Biochemist: The target is PilT protein domain protein from Oceanithermus, and the binder is a 63-residue minibinder.
Target sequence: MNSGYLLDTHALLFAAARPNRLSPKAHAAILSGSRVYTSSASAWEIATKHRIGKLPEAGGLLLNYRELMNEMGLLDLPIYTEHALLAGSMVGDHRDPFDRILAAQARLENLTVISADPAFDALGVRRLW
Starting design: RRPRLSDAEDEARFLRMFRVFLRAAGLEEGESLDEAVERFRRILERLLRAFEDDDDDDDERRR

This is the structural model for those sequences.
């Protein structure tokens, strides 16, 4: 099976809040009928922002997070052990553990990352923006 | 002005998400439905901004 897509956290938030901020290609991919995944890593990132006080109103969103993602038409991508092992083992100086997990998932699940961040190019994944 | 198909799909997604938000959070005291929509939109906007600012701050703090 050829690819689906995996949103990075920014692309997920653009799709939810400001879909006009997605590049035309990213927006078209999300609307294409292809499988579009959101990672547990993005949930972890968002919950972290809430915990450290950057997003105090988000508690209800977090409690209903999976239903919100389902209503956006996004498929859930859990972090499996092989994702975590590859993320921790990848060569390179990229320090963001969330990006490393997303890249590992994209490689192992044969997905294209939807992201405006060119740092993903150095992590050995296909990137669409 | 005619809406494009993509605008309608984006709006439909937003409204489905809003229904989940409303069921979970409800209306605040004296809040209209239109005001709740704008409150939800502001929450999503703040979330987006928090990620934009924090990514830059993380890189800066390493120096």
């Amino acid at each position: 099976m050829n690819s689906g897509y995996l949103l990075d956290t920014h692309a997920l938030l653009f799709a939810a809040a400001r879909p006009n901020r997605l590049s035309p290609k990213a927006h078209a991919a999300i609307l294409s009928g292809s499988r579009v995944y959101t990672s547990s890593a993005s949930a972890w990132e968002i919950a972290t922002k809430h915990r450290i006080g950057k997003l105090p109103e988000a508690g209800g969103l977090l409690l209903n997070y999976r239903e919100l993602m389902n209503e956006m038409g996004l498929l859930d991508l859990p972090i499996y052990t092989e994702h975590a092992l590859l993320a921790g083992s990848m060569v390179g100086d990229h320090r963001d553990p969330f990006d490393r997990i997303l890249a590992a998932q994209a490689r192992l699940e044969n997905l294209t990352v939807i992201s405006a961040d060119p740092a993903f190019d150095a992590l050995g994944v296909r990137r669409l923006w | 002005r005619r809406p494009r198909l993509s605008d309608a799909e984006d709006e439909a997604r937003f409204l489905r998400m809003f229904r989940v938000f409303l069921r979970a959070a409800g209306l605040e005291e004296g809040e209209s439905l239109d005001e709740a929509v704008e409150r939800f939109r502001r929450i999503l906007e703040r979330l987006l901004r928090a990620f934009e600012d924090d990514d830059d701050d993380d890189d800066e703090r390493r120096r």
Every structure here, and every gain, loss or neutral result, is a computed estimate rather than a measurement. Should L44R be considered a gain-of-binding variant?

Structural biologist: No, it is predicted to lose binding, and by a large margin. The binder's Leu44 sits on helix 2, where its side chain packs against the target's Ala16 and Ala17. With Arg44, the model no longer settles on a trustworthy placement, so there are no new contacts to read. The likely reason is that a long, charged side chain is a poor replacement for a greasy one against two small alanines. The baseline remains the starting design.

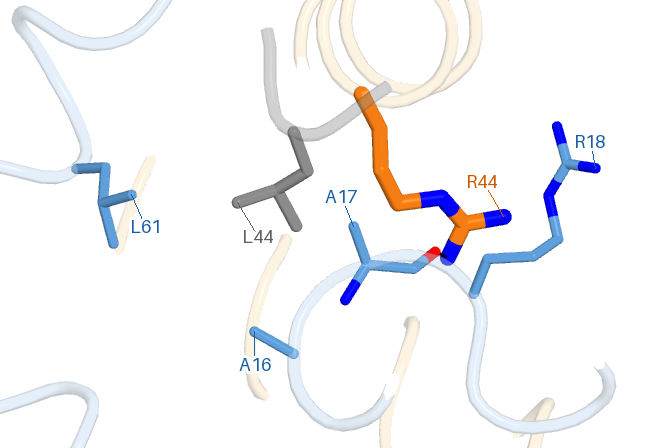
L44R in close-up, with the old side chain in gray, the new one in orange and the target's Ala16, Ala17, Arg18 and Leu61 in blue. These views use one predicted model apiece and draw its polar contacts as dashes; the text counts only contacts that most of the models share.

Biochemist: Quick question: does F21W together with E35D make the binder bind the target better?

Structural biologist: Yes, predicted binding goes up plainly. Phe21, on helix 1, only grazes the target's Leu61 and Leu68, whereas Trp21 packs against the target's Gly60. Residue 35, on helix 2, has no steady contact as Glu or as Asp. Elsewhere, the binder's Arg13 loses its packing on the target's Met72. The larger aromatic ring may account for the gain, since it reaches a surface that Phe21 did not, but the two substitutions were never separated. Both carry forward into the new baseline.

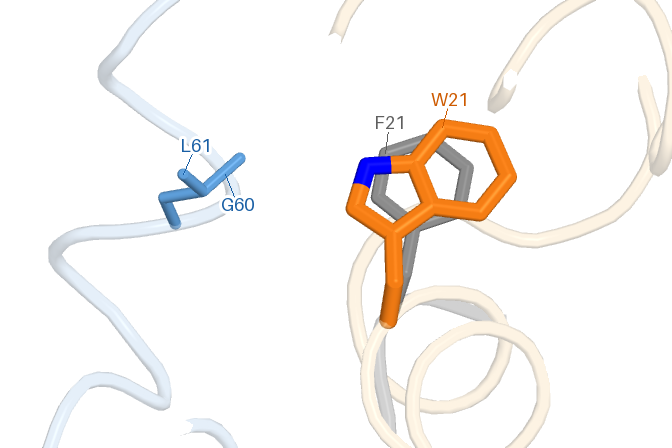
F21W in close-up, with the target's Gly60 and Leu61.

Biochemist: Before I put L47V on the order sheet, tell me: does it hurt binding to the target?

Structural biologist: No, it is predicted to help, again plainly. Position 47 is on helix 2, facing a largely greasy patch of the target. Leu47 packs on the target's Leu55, Glu57 and Ala58. Val47 keeps Glu57 and Ala58, gives up Leu55, and picks up Leu13 and Leu61. The binder's Arg13 also regains its packing on Met72. Perhaps the smaller side chain simply fits this patch better while staying hydrophobic. This is a single change, so the gain belongs to it, and Val47 joins the baseline.

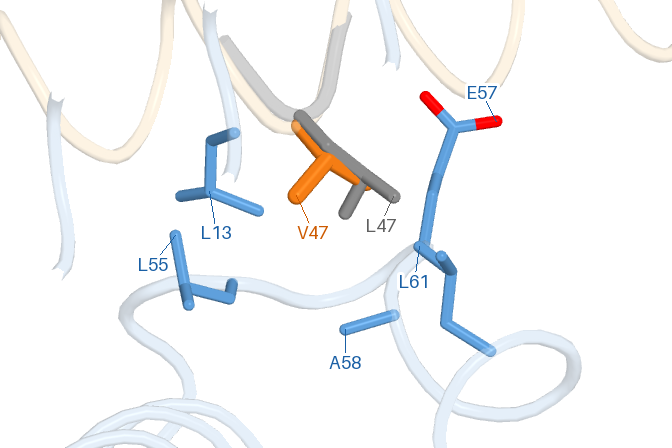
L47V in close-up, with the target's Leu13, Leu55, Glu57, Ala58 and Leu61.

Biochemist: What's the binding outcome of L5I?

Structural biologist: No meaningful shift is predicted. Residue 5 lies near the start of helix 1, and neither Leu5 nor Ile5 makes a steady contact with the target. Swapping one greasy side chain for another of the same size, away from the interface, would be expected to change little. The baseline keeps Leu5.

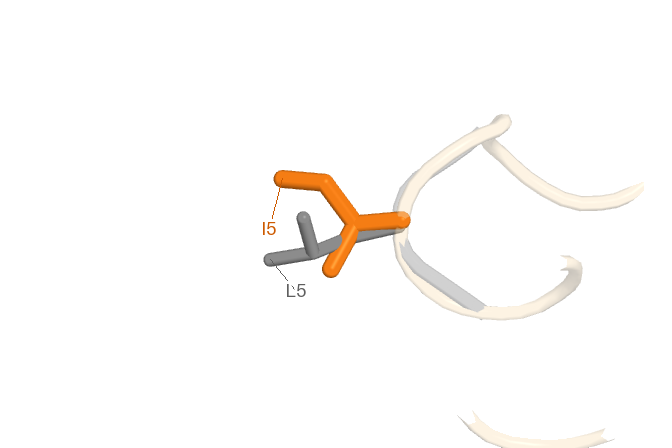
L5I in close-up, with no target residue near enough to be drawn.

Biochemist: Is the A24S plus R41W variant a stronger binder than the running best?

Structural biologist: No, the two are predicted to be equivalent. On helix 1, Ala24 packs on the target's Leu63, while Ser24 hydrogen-bonds to the target's Asn64 instead. On helix 2, Arg41 has no steady partner, but Trp41 packs on the target's Ala17 and Arg18. The binder's Glu9 also gains packing on Leu31. Against that, Leu44 and Val47 both lose their contact with the target's Leu61. These gains and losses may roughly cancel. The baseline is unchanged.

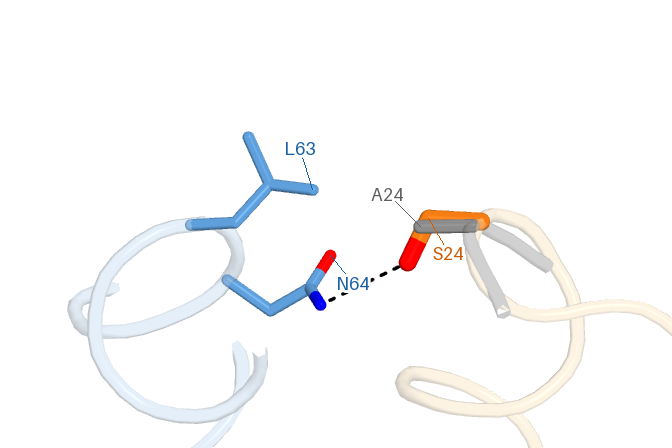
A24S in close-up, with the target's Leu63 and Asn64.

Biochemist: Should E11L with A24S be considered a gain-of-binding variant?

Structural biologist: No, predicted binding is neutral. Residue 11, on helix 1, has no steady target contact as Glu or as Leu. Ser24 again trades packing on Leu63 for a hydrogen bond to Asn64. Trp21 loses Gly60, and Leu44 and Val47 lose Leu61, yet the prediction barely moves, and the contacts don't say why. Neither substitution is kept.

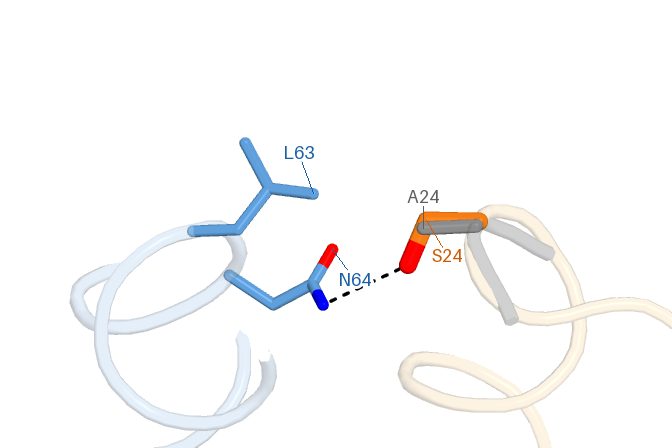
A24S in close-up, from the design that also carries E11L, with the target's Leu63 and Asn64.

Biochemist: Does R13H plus E45R make the binder bind the target better?

Structural biologist: Binding is predicted to stay about the same. On helix 1, Arg13 packs on the target's Met72, whereas His13 makes only light contact with Leu31, Glu71 and Met72. On helix 2, Glu45 packs on the target's Arg18 and forms a salt bridge with it. Arg45 still packs there, but now sets positive charge beside positive charge. The binder's Arg16 also loses its hydrogen bond to the backbone of Glu71. On contacts alone I would expect a loss, so they don't explain this result. The baseline keeps Arg13 and Glu45.

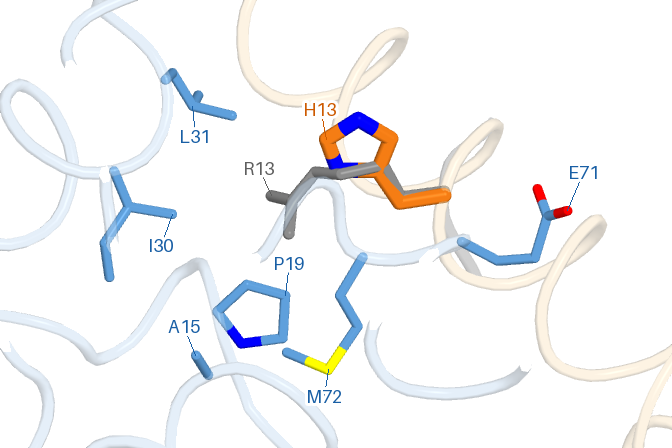
R13H in close-up, with the target's Ala15, Pro19, Ile30, Leu31, Glu71 and Met72.

Biochemist: Before I order R13K with R46H, tell me: does the pair hurt binding to the target?

Structural biologist: Yes, predicted binding suffers. Lys13 still packs on the target's Met72, much as Arg13 does. The clearer change is on helix 2: Arg46 packs on the target's Glu57 and forms a salt bridge with it, while His46 only brushes Leu55 and Glu57. Val47 loses Glu57, Ala58 and Leu61. Phe40 and Ile43 pick up some of that surface, Phe40 on Leu61 and Ile43 on both Glu57 and Leu61. Losing the charge pairing with Glu57 is a plausible cause, though the substitutions came together. The baseline stands.

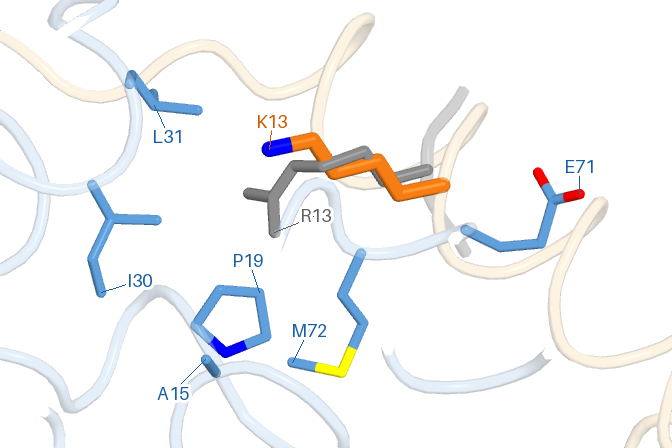
R13K in close-up, with the target's Ala15, Pro19, Ile30, Leu31, Glu71 and Met72.

Biochemist: What's the binding outcome of S6D?

Structural biologist: No real change is predicted. Ser6, early in helix 1, lightly touches the target's His27 and Leu31. Asp6 packs on Leu31. A charged side chain probably gains little from a greasy leucine, which would fit a flat result. Ser6 stays in the baseline.

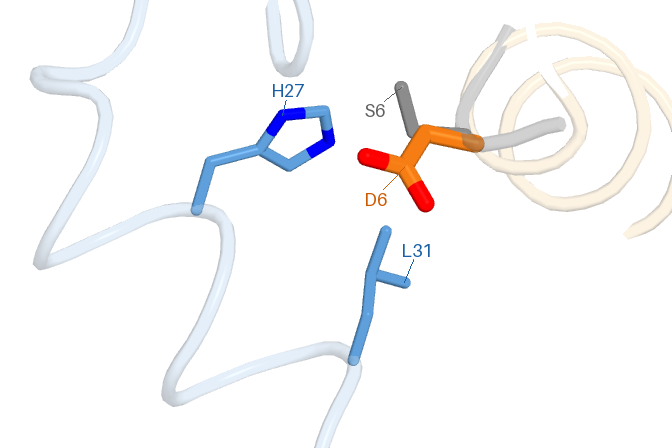
S6D in close-up, with the target's His27 and Leu31.

Biochemist: Is the variant with A24S alone a stronger binder than the running best?

Structural biologist: No, it is predicted to be equivalent. With nothing else altered, Ser24 still swaps packing on the target's Leu63 for a hydrogen bond to Asn64, and Leu44 and Val47 again lose Leu61. The new polar contact may offset the lost greasy ones. So Ser is tolerated here without being an improvement, and the baseline keeps Ala24.

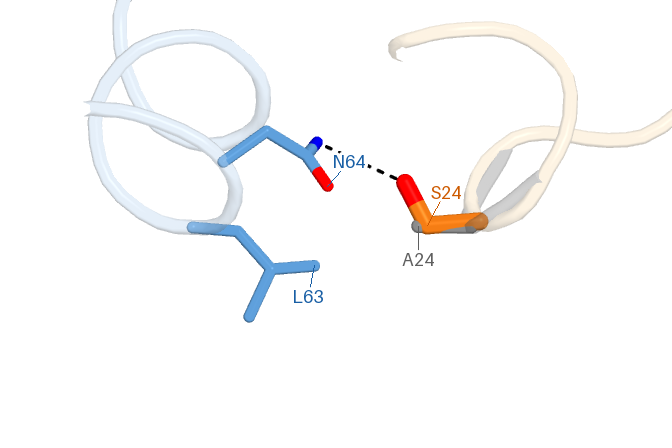
A24S as a single substitution in close-up, with the target's Leu63 and Asn64.

Biochemist: Should A50V be considered a gain-of-binding variant?

Structural biologist: No, it is predicted to lose binding. Ala50, on helix 2, sits lightly against the target's Lys54 and Leu55. Val50 packs more fully on Leu55, and Phe40 and Ile43 gain contacts with Leu61, Ile43 also reaching Glu57. But Arg46 loses its packing on Glu57, and Val47 loses both Glu57 and Ala58. The extra bulk may cost its neighbors more than it earns. Ala50 remains in the baseline.

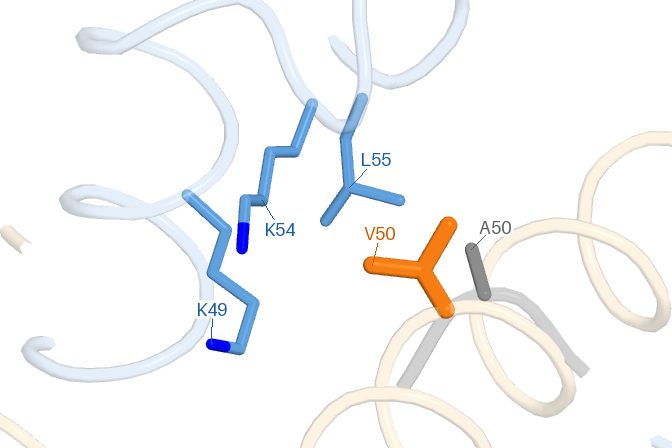
A50V in close-up, with the target's Lys49, Lys54 and Leu55.

Biochemist: Does R16I with D55A make the binder bind the target better?

Structural biologist: No, it is predicted to bind worse. Arg16, on helix 1, does three things with the target's Glu71: it packs on it, forms a salt bridge with it and hydrogen-bonds to its backbone. Ile16 keeps only the packing. Residue 55, near the end of helix 2, has no steady contact as Asp or as Ala. The backbone of the binder's Val20 gains a hydrogen bond to Asn64, evidently not enough to compensate. An uncharged side chain cannot pair with Glu71, which probably matters most, although the pair wasn't split. The baseline is unchanged.

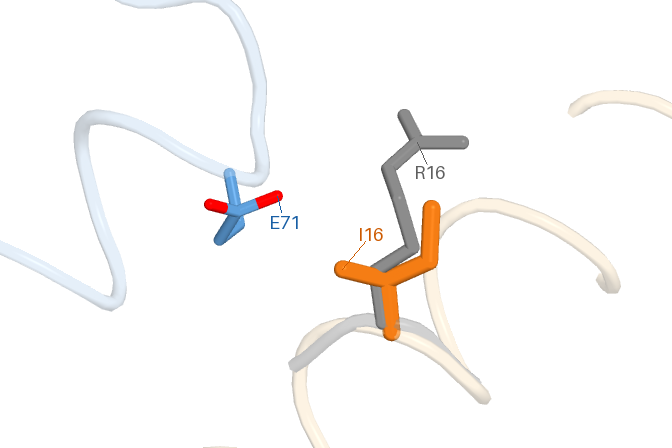
R16I in close-up, with the target's Glu71.

Biochemist: Before D54S plus D55L goes on the order sheet: does it hurt binding to the target?

Structural biologist: No, it is predicted to be essentially neutral. Asp54, late in helix 2, packs on the target's Lys49 and Lys54 and forms salt bridges with both. Ser54 still packs on both, but has only a hydrogen bond to Lys49. Leu55 just touches Lys49. Nearby, the binder's Asp57 gains a salt bridge with Lys54, which may make up for some of the lost charge pairing. Val20 gains Glu71, while Arg13 loses Met72 and Leu44 and Val47 lose Leu61. The baseline keeps both aspartates.

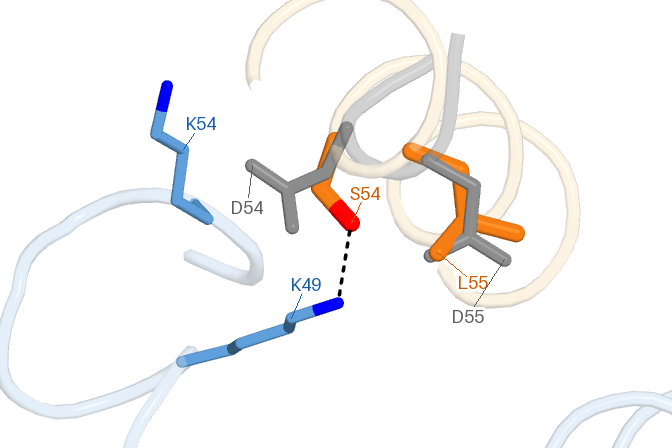
D54S and D55L in close-up, with the target's Lys49 and Lys54.

Biochemist: What's the binding outcome of F14H combined with D54N?

Structural biologist: A predicted reduction. Phe14, on helix 1, hardly meets the target's Ala16. His14 hydrogen-bonds to the backbone of Ala15 and packs on Pro19. Asn54 packs on Lys54 and hydrogen-bonds to its backbone, but loses both salt bridges and Lys49. Along helix 1, Asp10 loses Pro19, Arg16 loses its hydrogen bond to Glu71's backbone, and Met17 loses Ala16. Arg2 and Arg4 gain contacts around Leu31 to Gly33. The disturbed helix 1 contacts may outweigh the new ones, but neither substitution can be blamed alone. Neither carries forward.

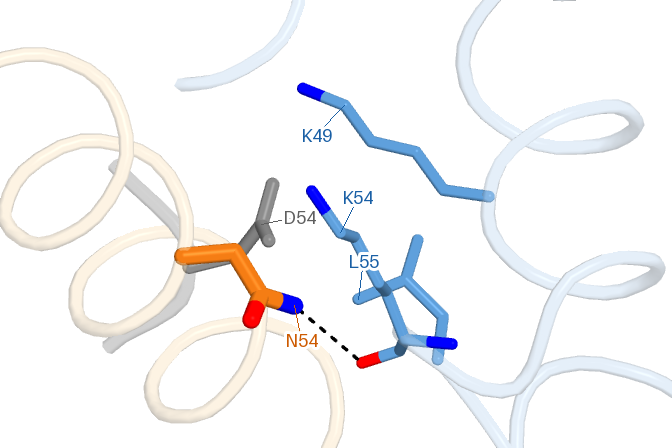
D54N in close-up, with the target's Lys49, Lys54 and Leu55.

Biochemist: Is the E45L plus R46E variant a stronger binder than the running best?

Structural biologist: No, it is predicted to be weaker. Leu45 packs on the target's Ala17 and Arg18 but gives up the salt bridge with Arg18. Glu46 places negative charge near the target's Glu57, where Arg46 had an opposite-charge partner. Val47 loses Glu57, Ala58 and Leu61. Trp21 and Phe40 gain Leu61, and Arg42 forms a salt bridge with Glu57. Repulsion at Glu57 is a reasonable suspect, with the usual caution about paired changes. The baseline holds.

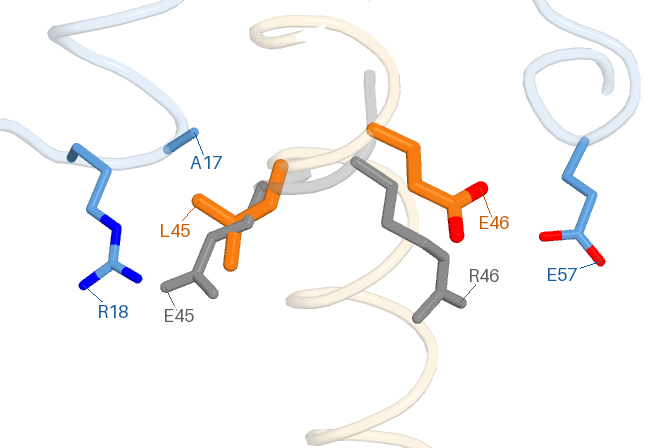
E45L and R46E in close-up, with the target's Ala17, Arg18 and Glu57.

Biochemist: Should S6T with L44D be considered a gain-of-binding variant?

Structural biologist: No, a large loss of binding is predicted. In the baseline, Leu44 packs on the target's Ala17 and Leu61, and Ser6 only skims His27 and Leu31. With both substitutions, the model gives no dependable placement for either side chain. A charged Asp44 in a greasy spot is the likelier problem, as L44R alone also fares very badly. The baseline is not replaced.

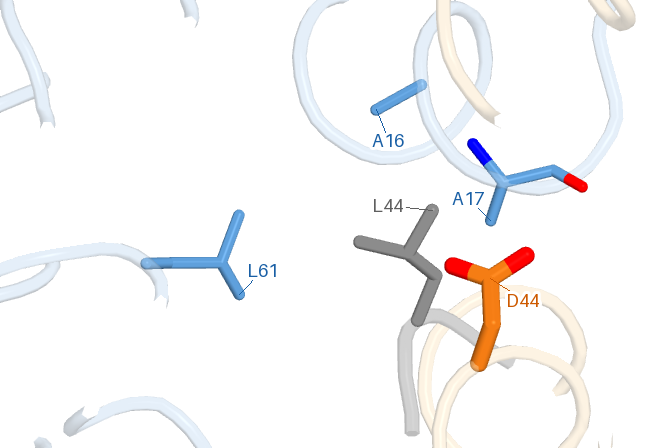
L44D in close-up, laid onto the earlier design's pose, with the target's Ala16, Ala17 and Leu61.

Biochemist: So which design stands as the overall best?

Structural biologist: The one carrying F21W, E35D and L47V, predicted to bind far better than the starting design.
Best design: RRPRLSDAEDEARFLRMFRVWLRAAGLEEGESLDDAVERFRRILERVLRAFEDDDDDDDERRR

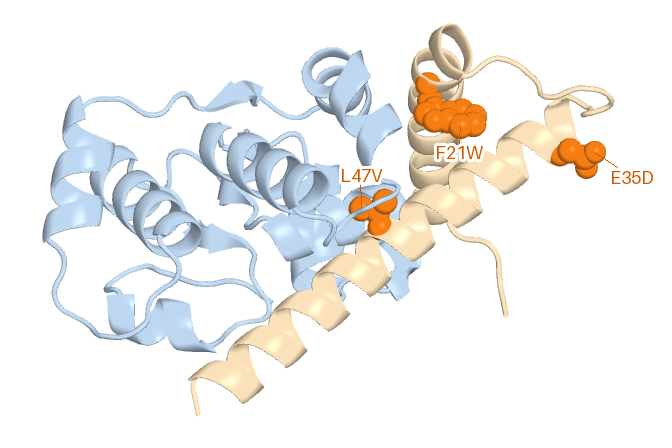
The whole complex, with the target in pale blue, the binder in pale orange and the side chains that differ from the start as orange spheres.

Biochemist: What does this target want from a binder?

Structural biologist: The predictions favor a greasy center on helix 2. Position 44 needs a hydrophobic side chain against Ala17 and Leu61, and charge there is the thing to avoid. Val suits position 47 better than Leu, and position 50 should stay as small as Ala. On helix 1, Trp21 looks favorable, though it was only tried with E35D.

Around that center, charges should oppose the target's. Arg16 facing Glu71 and Arg46 facing Glu57 both look worth keeping, though every test of them included a second substitution. Other positions seem more forgiving: Ala24 accepts Ser, and changes to Glu45 or Asp54 are neutral in one pairing and worse in another, so their salt bridges are not clearly essential. Finally, a new contact isn't automatically a gain: Val50 packs better on Leu55, yet the design is predicted to be weaker.